Side-chain preferences of a helical minibinder against ArdA

The site addressed on the Bacteroidota antirestriction protein ArdA mixes acidic side chains with a few phenylalanines and prolines, mostly in loops. A binder must cover the small nonpolar patches while accommodating carboxylates that are costly to remove from water. All structures, gains and losses described here are computational estimates, not measurements.

Target sequence: MGIYLENSQLITYLRLGKRIEQWLGTTKEQEETIIKWLSIELQKDGSYGVTYLEVFDEGNEDFLDIYEFSAPDPDLEFGESDSFATCEEALEFSRQKYGCRDDKFVTAGQIQEEYRLYLLSRNE

Starting binder, 86 residues forming two helices: NEEEEDERNERAFVEVKGIVRMLLYRIRGLYKLVEEAEARGDAEGAARFSEQLAESLVELAFYRDRKHELAAKRKKAREREAARAQ

Predicted complex (target, then binder):
Amino acid sequence: MGIYLENSQLITYLRLGKRIEQWLGTTKEQEETIIKWLSIELQKDGSYGVTYLEVFDEGNEDFLDIYEFSAPDPDLEFGESDSFATCEEALEFSRQKYGCRDDKFVTAGQIQEEYRLYLLSRNE
Amino acid sequence: NEEEEDERNERAFVEVKGIVRMLLYRIRGLYKLVEEAEARGDAEGAARFSEQLAESLVELAFYRDRKHELAAKRKKAREREAARAQ
């Protein structure tokens, strides 16, 4: 089952102004899990923004709204953002800084499906 | 009635979500305080912070369970609202 965009679709989606997202994994902090993810989107000024987010794992099967999860650092409620002139630069930056893989991007909102898949493994 | 109950549940969910958030921050701080007390050899301080940490973990478990219960009710309310919009 493939929720992931084809590599050939990434540039097209970004140039059309469609946000793409990627699940970057989790880390443990004491007894809490921190979820890492990011988004890339064409901004109003014509640049491409990369937003990196860390949030507490606050959900379950009935609460998948990862966009509502709390940041461990309240000063980074909206994540860390960087802007680039081209979508290629944004993708390269995401690969270099955050370890993104071109075959693991999803469309906007589908990050919640990544969270659902994570929940299945968490319950083990 | 059902709409009034749904509004009460939504308010309760928002409140409990805030309590969970506060507890997550408090617990994160308490872990640091325990670590710092241990590093300086303050065994009494480490014991006091560890006791507060244990209490906060119990509270977190309680409110996390309550949040999950309210989330289930919230999901059902959203499903009813979506069905009416169809």
């Amino acid at each position: 089952m493939g929720i992931y965009l084809e590599n050939s679709q990434l540039i097209t989606y970004l140039r059309l102004g469609k946000r793409i997202e990627q699940w970057l994994g989790t880390t443990k902090e004491q007894e809490e899990t921190i979820i890492k993810w990011l988004s890339i989107e064409l901004q109003k000024d014509g640049s491409y923004g990369v937003t990196y987010l860390e949030v507490f794992d606050e959900g379950n099967e009935d609460f998948l709204d990862i966009y509502e999860f709390s940041a461990p650092d309240p000063d980074l409620e909206f994540g860390e953002s960087d802007s680039f002139a081209t979508c290629e630069e944004a993708l390269e930056f995401s690969r270099q800084k955050y370890g993104c893989r071109d075959d693991k991007f999803v469309t906007a909102g589908q990050i919640q499906e990544e969270y659902r898949l994570y929940l299945l493994s968490r319950n083990e | 009635n059902e709409e009034e109950e749904d509004e009460r549940n939504e308010r309760a969910f928002v409140e409990v979500k805030g309590i969970v958030r506060m507890l997550l921050y408090r617990i994160r701080g308490l872990y640091k305080l325990v670590e710092e007390a241990e590093a300086r050899g303050d065994a009494e301080g480490a014991a006091r912070f560890s006791e507060q940490l244990a209490e906060s973990l119990v509270e977190l478990a309680f409110y996390r369970d309550r949040k999950h219960e309210l989330a289930a009710k919230r999901k059902k309310a959203r499903e009813r609202e979506a069905a009416r919009a169809q």

Each mutant is built from and compared with the working design, the best sequence so far. Mutations are discarded unless stated to be kept. Residues belong to the binder unless labeled as the target's.

A54->S/Y63->W changes two helix 2 residues that lack steady target contacts. The pair is computed to be strongly unfavorable. No reliable binding mode emerges, and the contacts do not explain why.

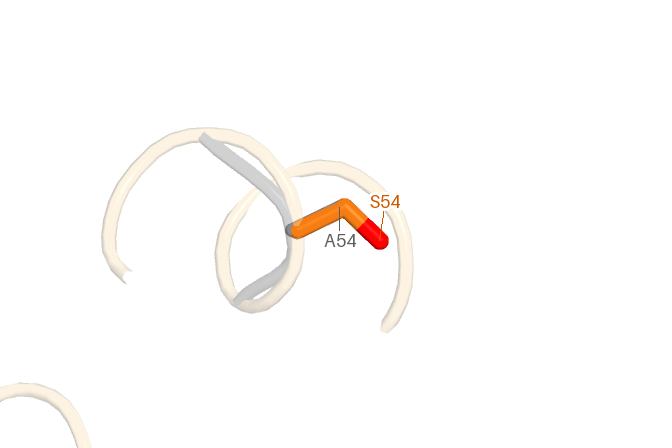
A54->S is overlaid on the earlier pose, with the old side chain gray and the new orange; target residues, blue in close-ups, are too distant to appear. Only one of the repeated predictions is pictured each time, with dashes for its possible hydrogen bonds; a bond that most other predictions lack is treated as absent in the text.

In Y25->F/A72->N, the helix 1 tyrosine rests against target F56, P72 and P74 and hydrogen-bonds to the target A71 backbone, while A72 on helix 2 grazes target D62. The computed effect is unfavorable. F25 meets target P72, D73 and P74, N72 stays marginal, and F13 and K17 leave target F63. The missing hydroxyl may have anchored the ring.

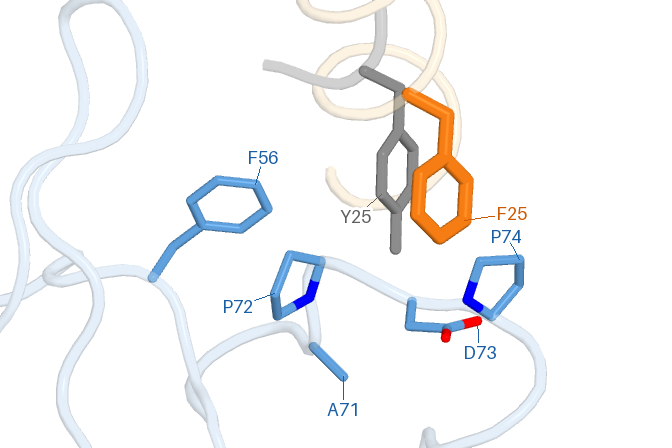
Y25->F is shown with target F56, A71, P72, D73 and P74.

N1->G/E10->L/E59->Q alters the N-terminus and both helices at positions with no lasting target partner. This mutant is computed to be strongly unfavorable. Its placement becomes uncertain, for reasons the contacts do not reveal.

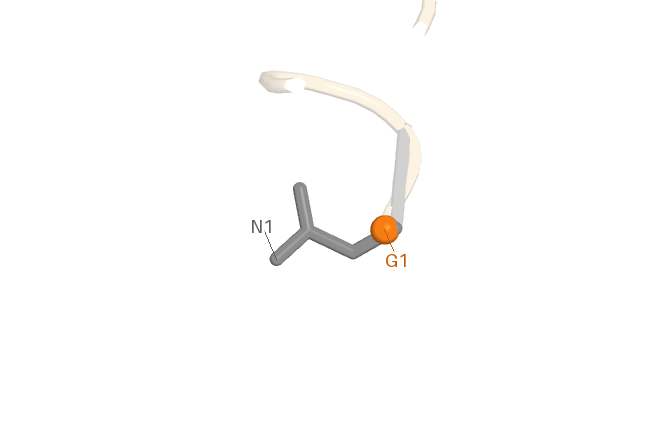
N1->G is overlaid on the earlier pose, with no target residue nearby.

L24->D/Y25->F/R28->N falls on helix 1, where L24 touches target E32, F56 and E58, Y25 covers the target prolines, and R28 contacts target P72 and pairs with target E29. The combination is computed to be highly unfavorable, with no dependable complex. Placing a carboxylate between glutamates while removing a cation plausibly creates repulsion.

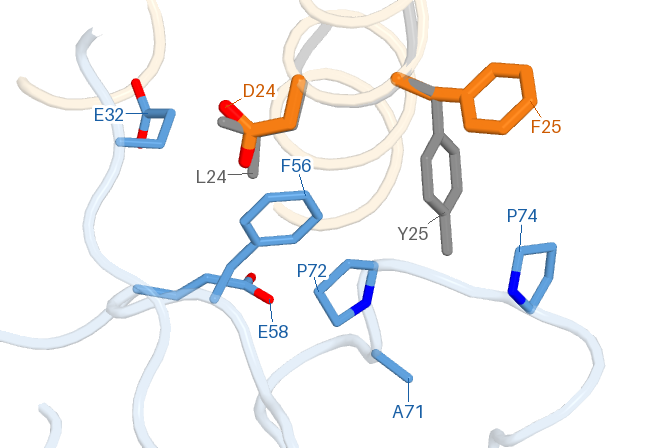
Y25->F and L24->D are overlaid on the earlier pose beside target E32, F56, E58, A71, P72 and P74.

R21->Q/Y31->S/R74->H replaces residues that respectively hydrogen-bond to target S70, lean on target Q30, and form salt bridges with target D65 and E68. It is computed to be unfavorable. The binder shifts, Q21 touches target S70 without the hydrogen bond, and S31 and H74 make only glancing contacts. Reduced reach and charge may both contribute.

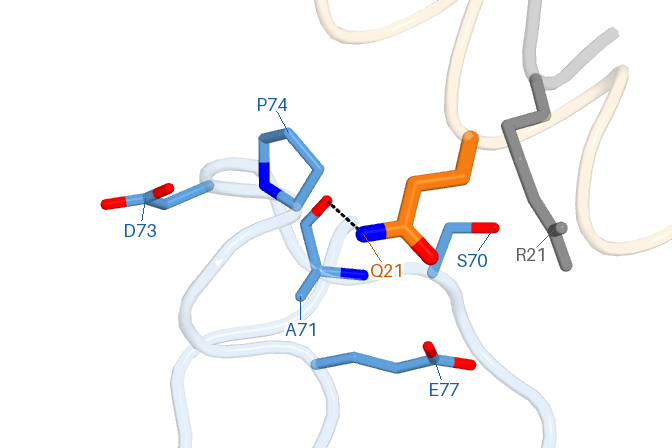
R21->Q is shown with target S70, A71, D73, P74 and E77.

R21->A/K67->R/K75->R again changes the partner of target S70, along with two helix 2 lysines: K67 bonds to target E58 and touches target F63, and K75 pairs with target D62. The computed result is strongly unfavorable. No binding mode is resolved, so the arginine's removal cannot be separated from the two charge-preserving swaps.

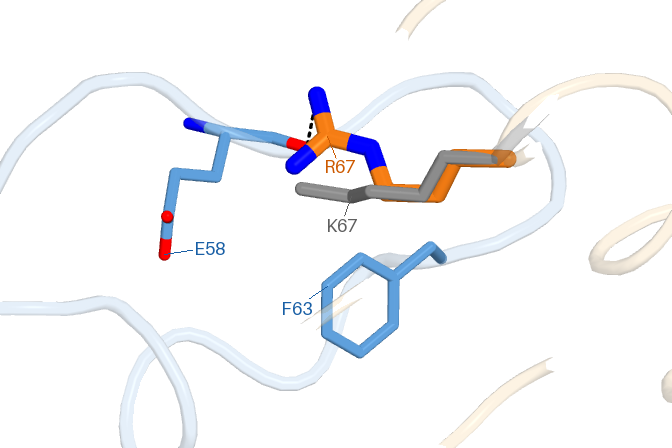
K67->R is shown with target E58 and F63.

F13->W/A72->E/R74->K affects the contacts with target F63, target D62 and the target D65 and E68 pair, respectively. These mutations are computed to be very unfavorable, leaving the complex undefined. A bulkier ring, an acid near an aspartate and a shorter cation are all possible causes.

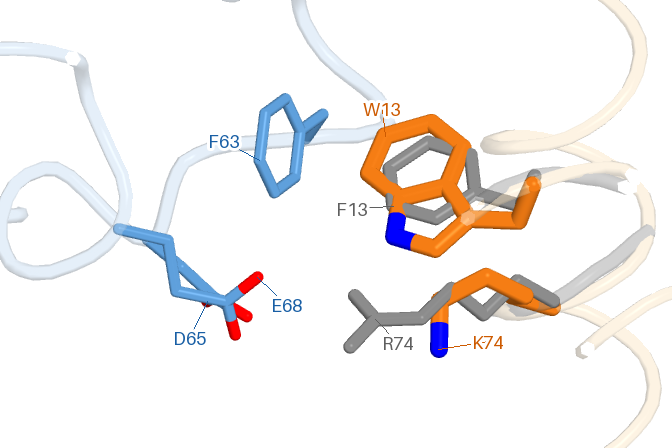
F13->W and R74->K are overlaid on the earlier pose beside target F63, D65 and E68.

H68->K/A71->I changes helix 2 residues lying against target N60 and D62. The pair is computed to be strongly unfavorable, and the binder cannot be placed reliably. This target loop may fit poorly against a branched side chain or a flexible lysine.

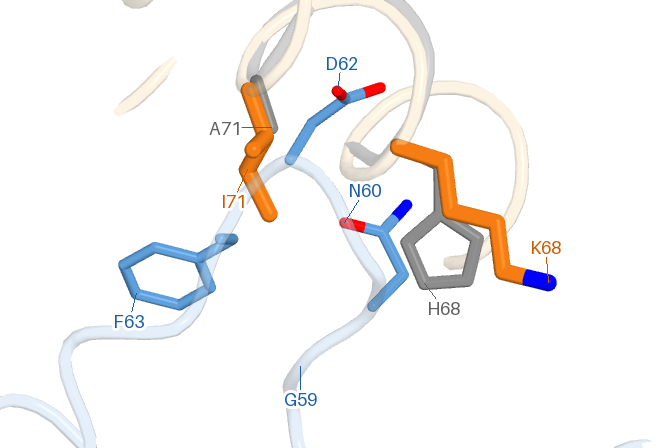
A71->I and H68->K are overlaid on the earlier pose beside target G59, N60, D62 and F63.

In E10->L/K67->L/K76->R, only K67 starts with steady contacts, bonding to the side chain and backbone of target E58 and touching target F63. The mutant is computed to be strongly favorable and becomes the working design, with all three mutations kept. L67 lies against target F63, while L10 and R76 remain unengaged. K17 takes over the salt bridge to target E58 and bonds to target S70. R28 gains target F56 but loses its hydrogen bond to target P72, and R74 releases target E68. Leucine plausibly suits the aromatic patch while K17 satisfies the acid, although no mutation is isolated.

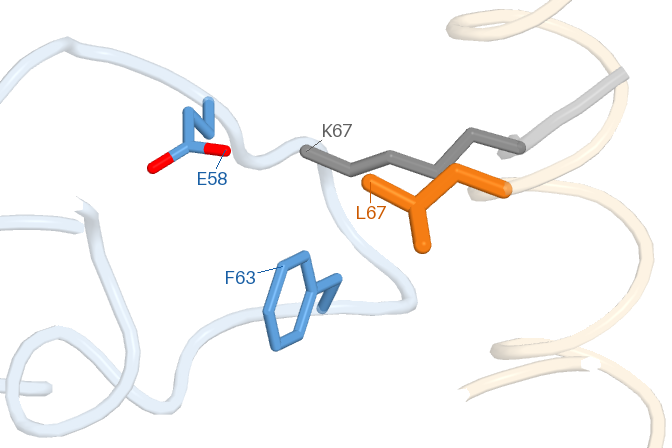
K67->L is shown with target E58 and F63.

Y25->M/H68->A/K75->Y removes the tyrosine on the target prolines, a histidine now hydrogen-bonded to target E58 and N60, and the lysine paired with target D62. The computed effect is strongly unfavorable. No clear complex forms in the model, perhaps because several polar anchors disappear together.

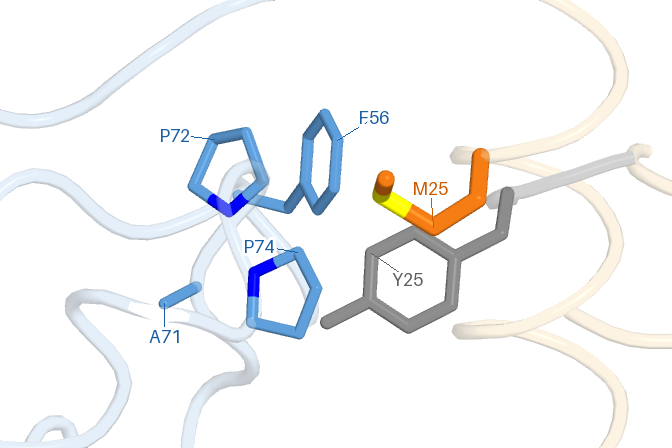
Y25->M is shown with target F56, A71, P72 and P74.

L24->I/H68->Y changes the leucine amid target E32, F56 and E58 and the histidine along target E58, G59 and N60. It is computed to be highly unfavorable. I24 loses target E32, and Y68 bonds to the target E58 and G59 backbones but no longer to target N60. Shape may matter, though these modest differences hardly explain so large a penalty.

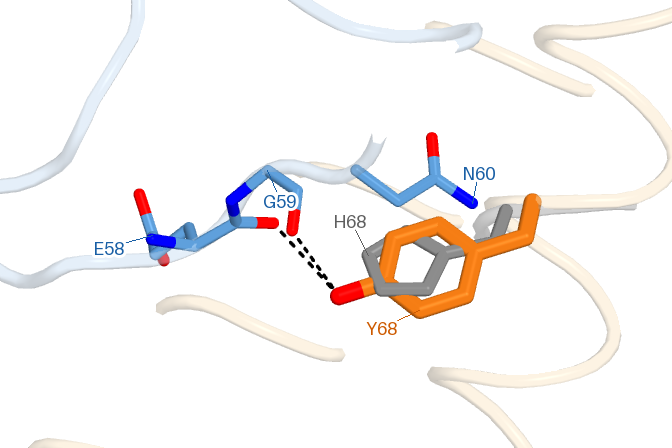
H68->Y is shown with target E58, G59 and N60.

Y25->L/Y31->E/K75->L replaces the partners of the target prolines, target Q30 and target D62. Together they are computed to be very unfavorable, with no settled binding mode. Losing the Y25 hydrogen bond and making the binder more negative could both hurt.

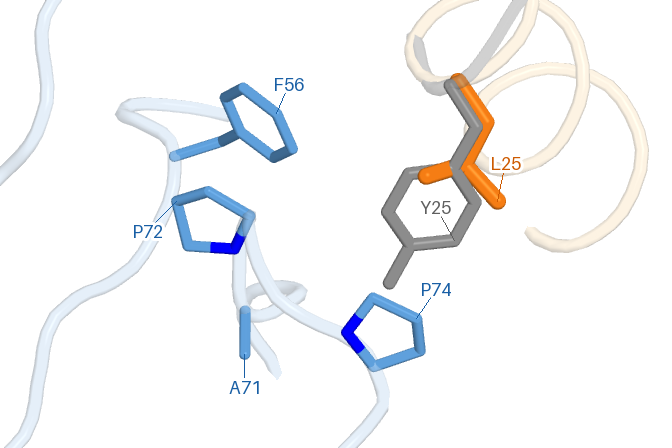
Y25->L is overlaid on the earlier pose beside target F56, A71, P72 and P74.

E2->Q/L57->K changes one residue in each helix, neither in steady contact with the target. The pair is computed to be favorable, and both mutations enter the working design. K57 forms a salt bridge with target E31, while Q2 stays unengaged. R28 regains its hydrogen bond to target P72 and R74 bridges target D65 and E68, although H68 loses its bond to target N60. The new ion pair is a likely contributor, but both mutations also make the net charge more positive.

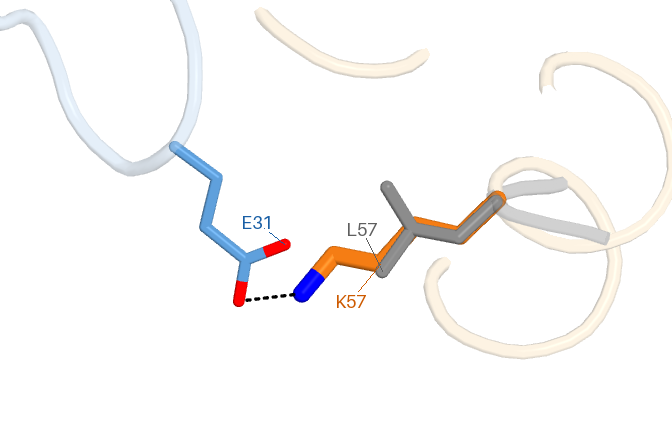
L57->K is shown with target E31.

In R21->K/L60->M/R78->M, R21 touches target S70 and pairs with target E77, L60 skims target E32, and R78 bridges target D65 and E68. The computed outcome is strongly unfavorable, and the binder's position is unresolved. The loss of two guanidinium groups, each able to donate several hydrogen bonds, may be responsible.

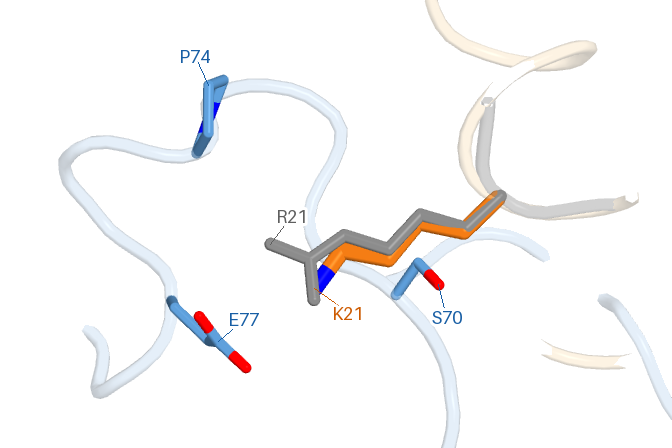
R21->K is overlaid on the earlier pose beside target S70, P74 and E77.

R21->T/A71->D alters that same partner of target S70 and E77, plus the alanine now against target F63. This mutant is computed to be highly unfavorable, without a trustworthy complex. Threonine probably cannot reach the glutamate, and aspartate would bring negative charge to a nonpolar patch within an acidic loop.

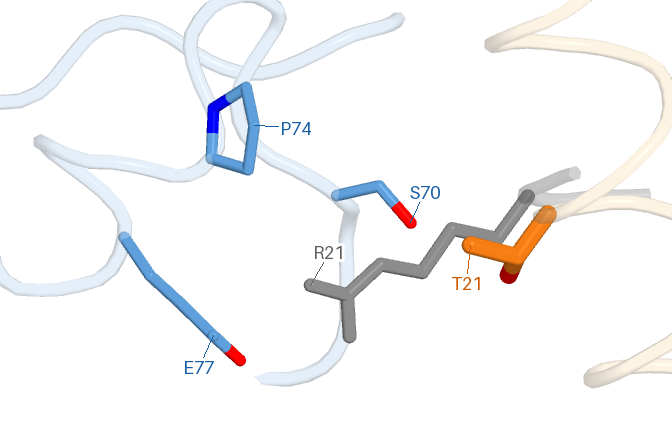
R21->T is overlaid on the earlier pose beside target S70, P74 and E77.

F13->Y/Y31->N/R64->H changes the rings touching target F63 and Q30 and the arginine paired with target E32. The set is computed to be strongly unfavorable. Y13 hydrogen-bonds to target E68, N31 to target Q30 and E32, and H64 to target E58. These bonds apparently fail to repay the lost salt bridge and reduced coverage of target F63, S70 and E32 by helix 1.

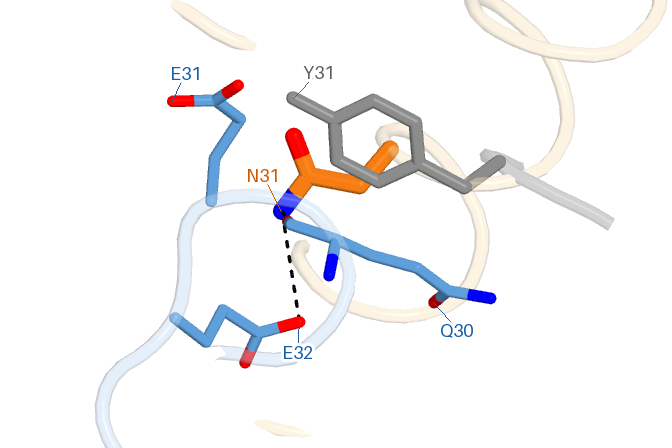
Y31->N is shown with target Q30, E31 and E32.

Y31->R/R64->K/K75->A involves the contact with target Q30 and the salt bridges to target E32 and D62. Its computed effect is unfavorable. R31 retains target Q30, but K64 only brushes target E32 and D57, A75 disengages, and R78 releases target E68. Net charge is unchanged, suggesting that the placement of cations matters.

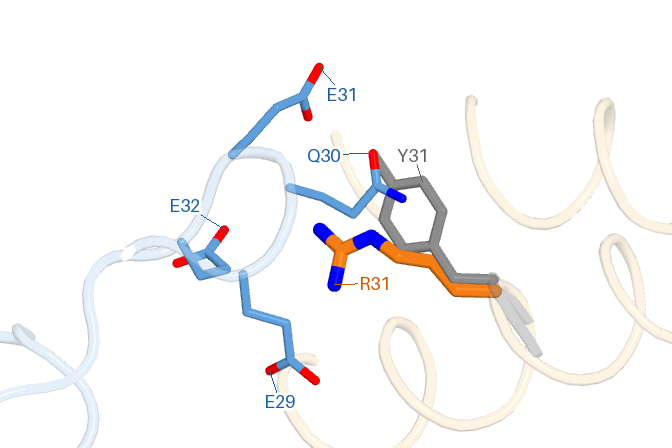
Y31->R is shown with target E29, Q30, E31 and E32.

A72->F/R74->A replaces the alanine against target D62 and an arginine bridging target D65 and E68. The pair is computed to be strongly unfavorable. F72 still touches target D62, but A74 has no partner, R78 loses both salt bridges, and K75 fits less closely against target D62. The two arginines may hold this acidic patch together.

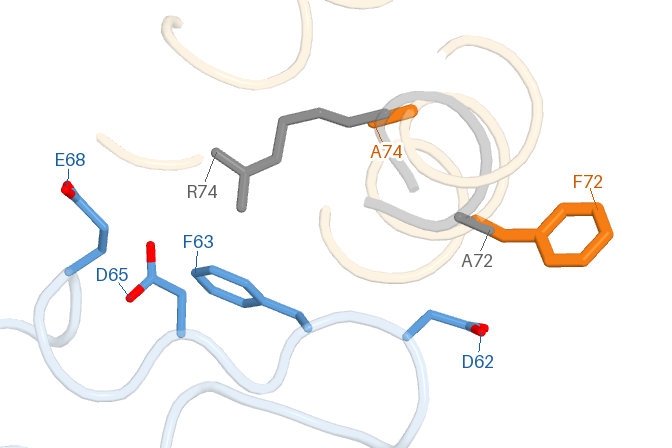
R74->A and A72->F are shown with target D62, F63, D65 and E68.

The best design overall carries E2->Q/E10->L/L57->K/K67->L/K76->R. It is computed to be strongly favorable relative to the start, with a confidently predicted interface.

Final sequence: NQEEEDERNLRAFVEVKGIVRMLLYRIRGLYKLVEEAEARGDAEGAARFSEQLAESKVELAFYRDRLHELAAKRKRAREREAARAQ

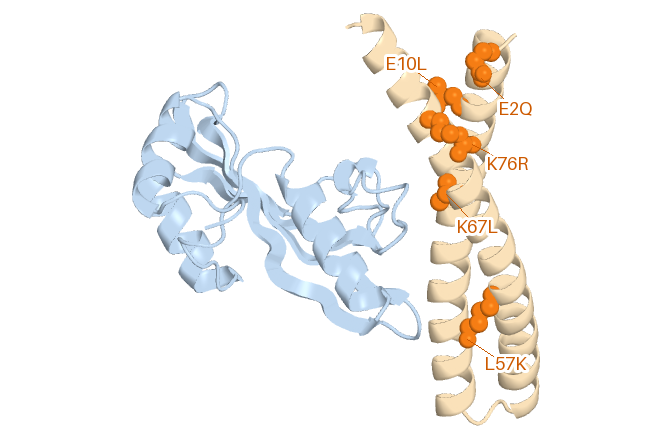
The final complex shows the target in pale blue and the binder in pale orange, with side chains that differ from the start as orange spheres.

For this target, the predictions favor nonpolar patches bordered by well-placed cations, though every positional preference is inferred from combined mutations. F13, L67 and a small A71 cover target F63, while L24, Y25 and R28 cover the patch formed by target F56, P72 and P74. Y25 and H68 supply rings that hydrogen-bond to the target backbone, and Y31 rests against target Q30. Lysines at 17, 57 and 75 meet target E58, E31 and D62; arginines at 21, 28 and 64 meet target E77, E29 and E32; and R74 and R78 share target D65 and E68. The predictions disfavor adding acids to this face, shortening its arginines, or trading nonpolar contacts and salt bridges for neutral hydrogen bonds.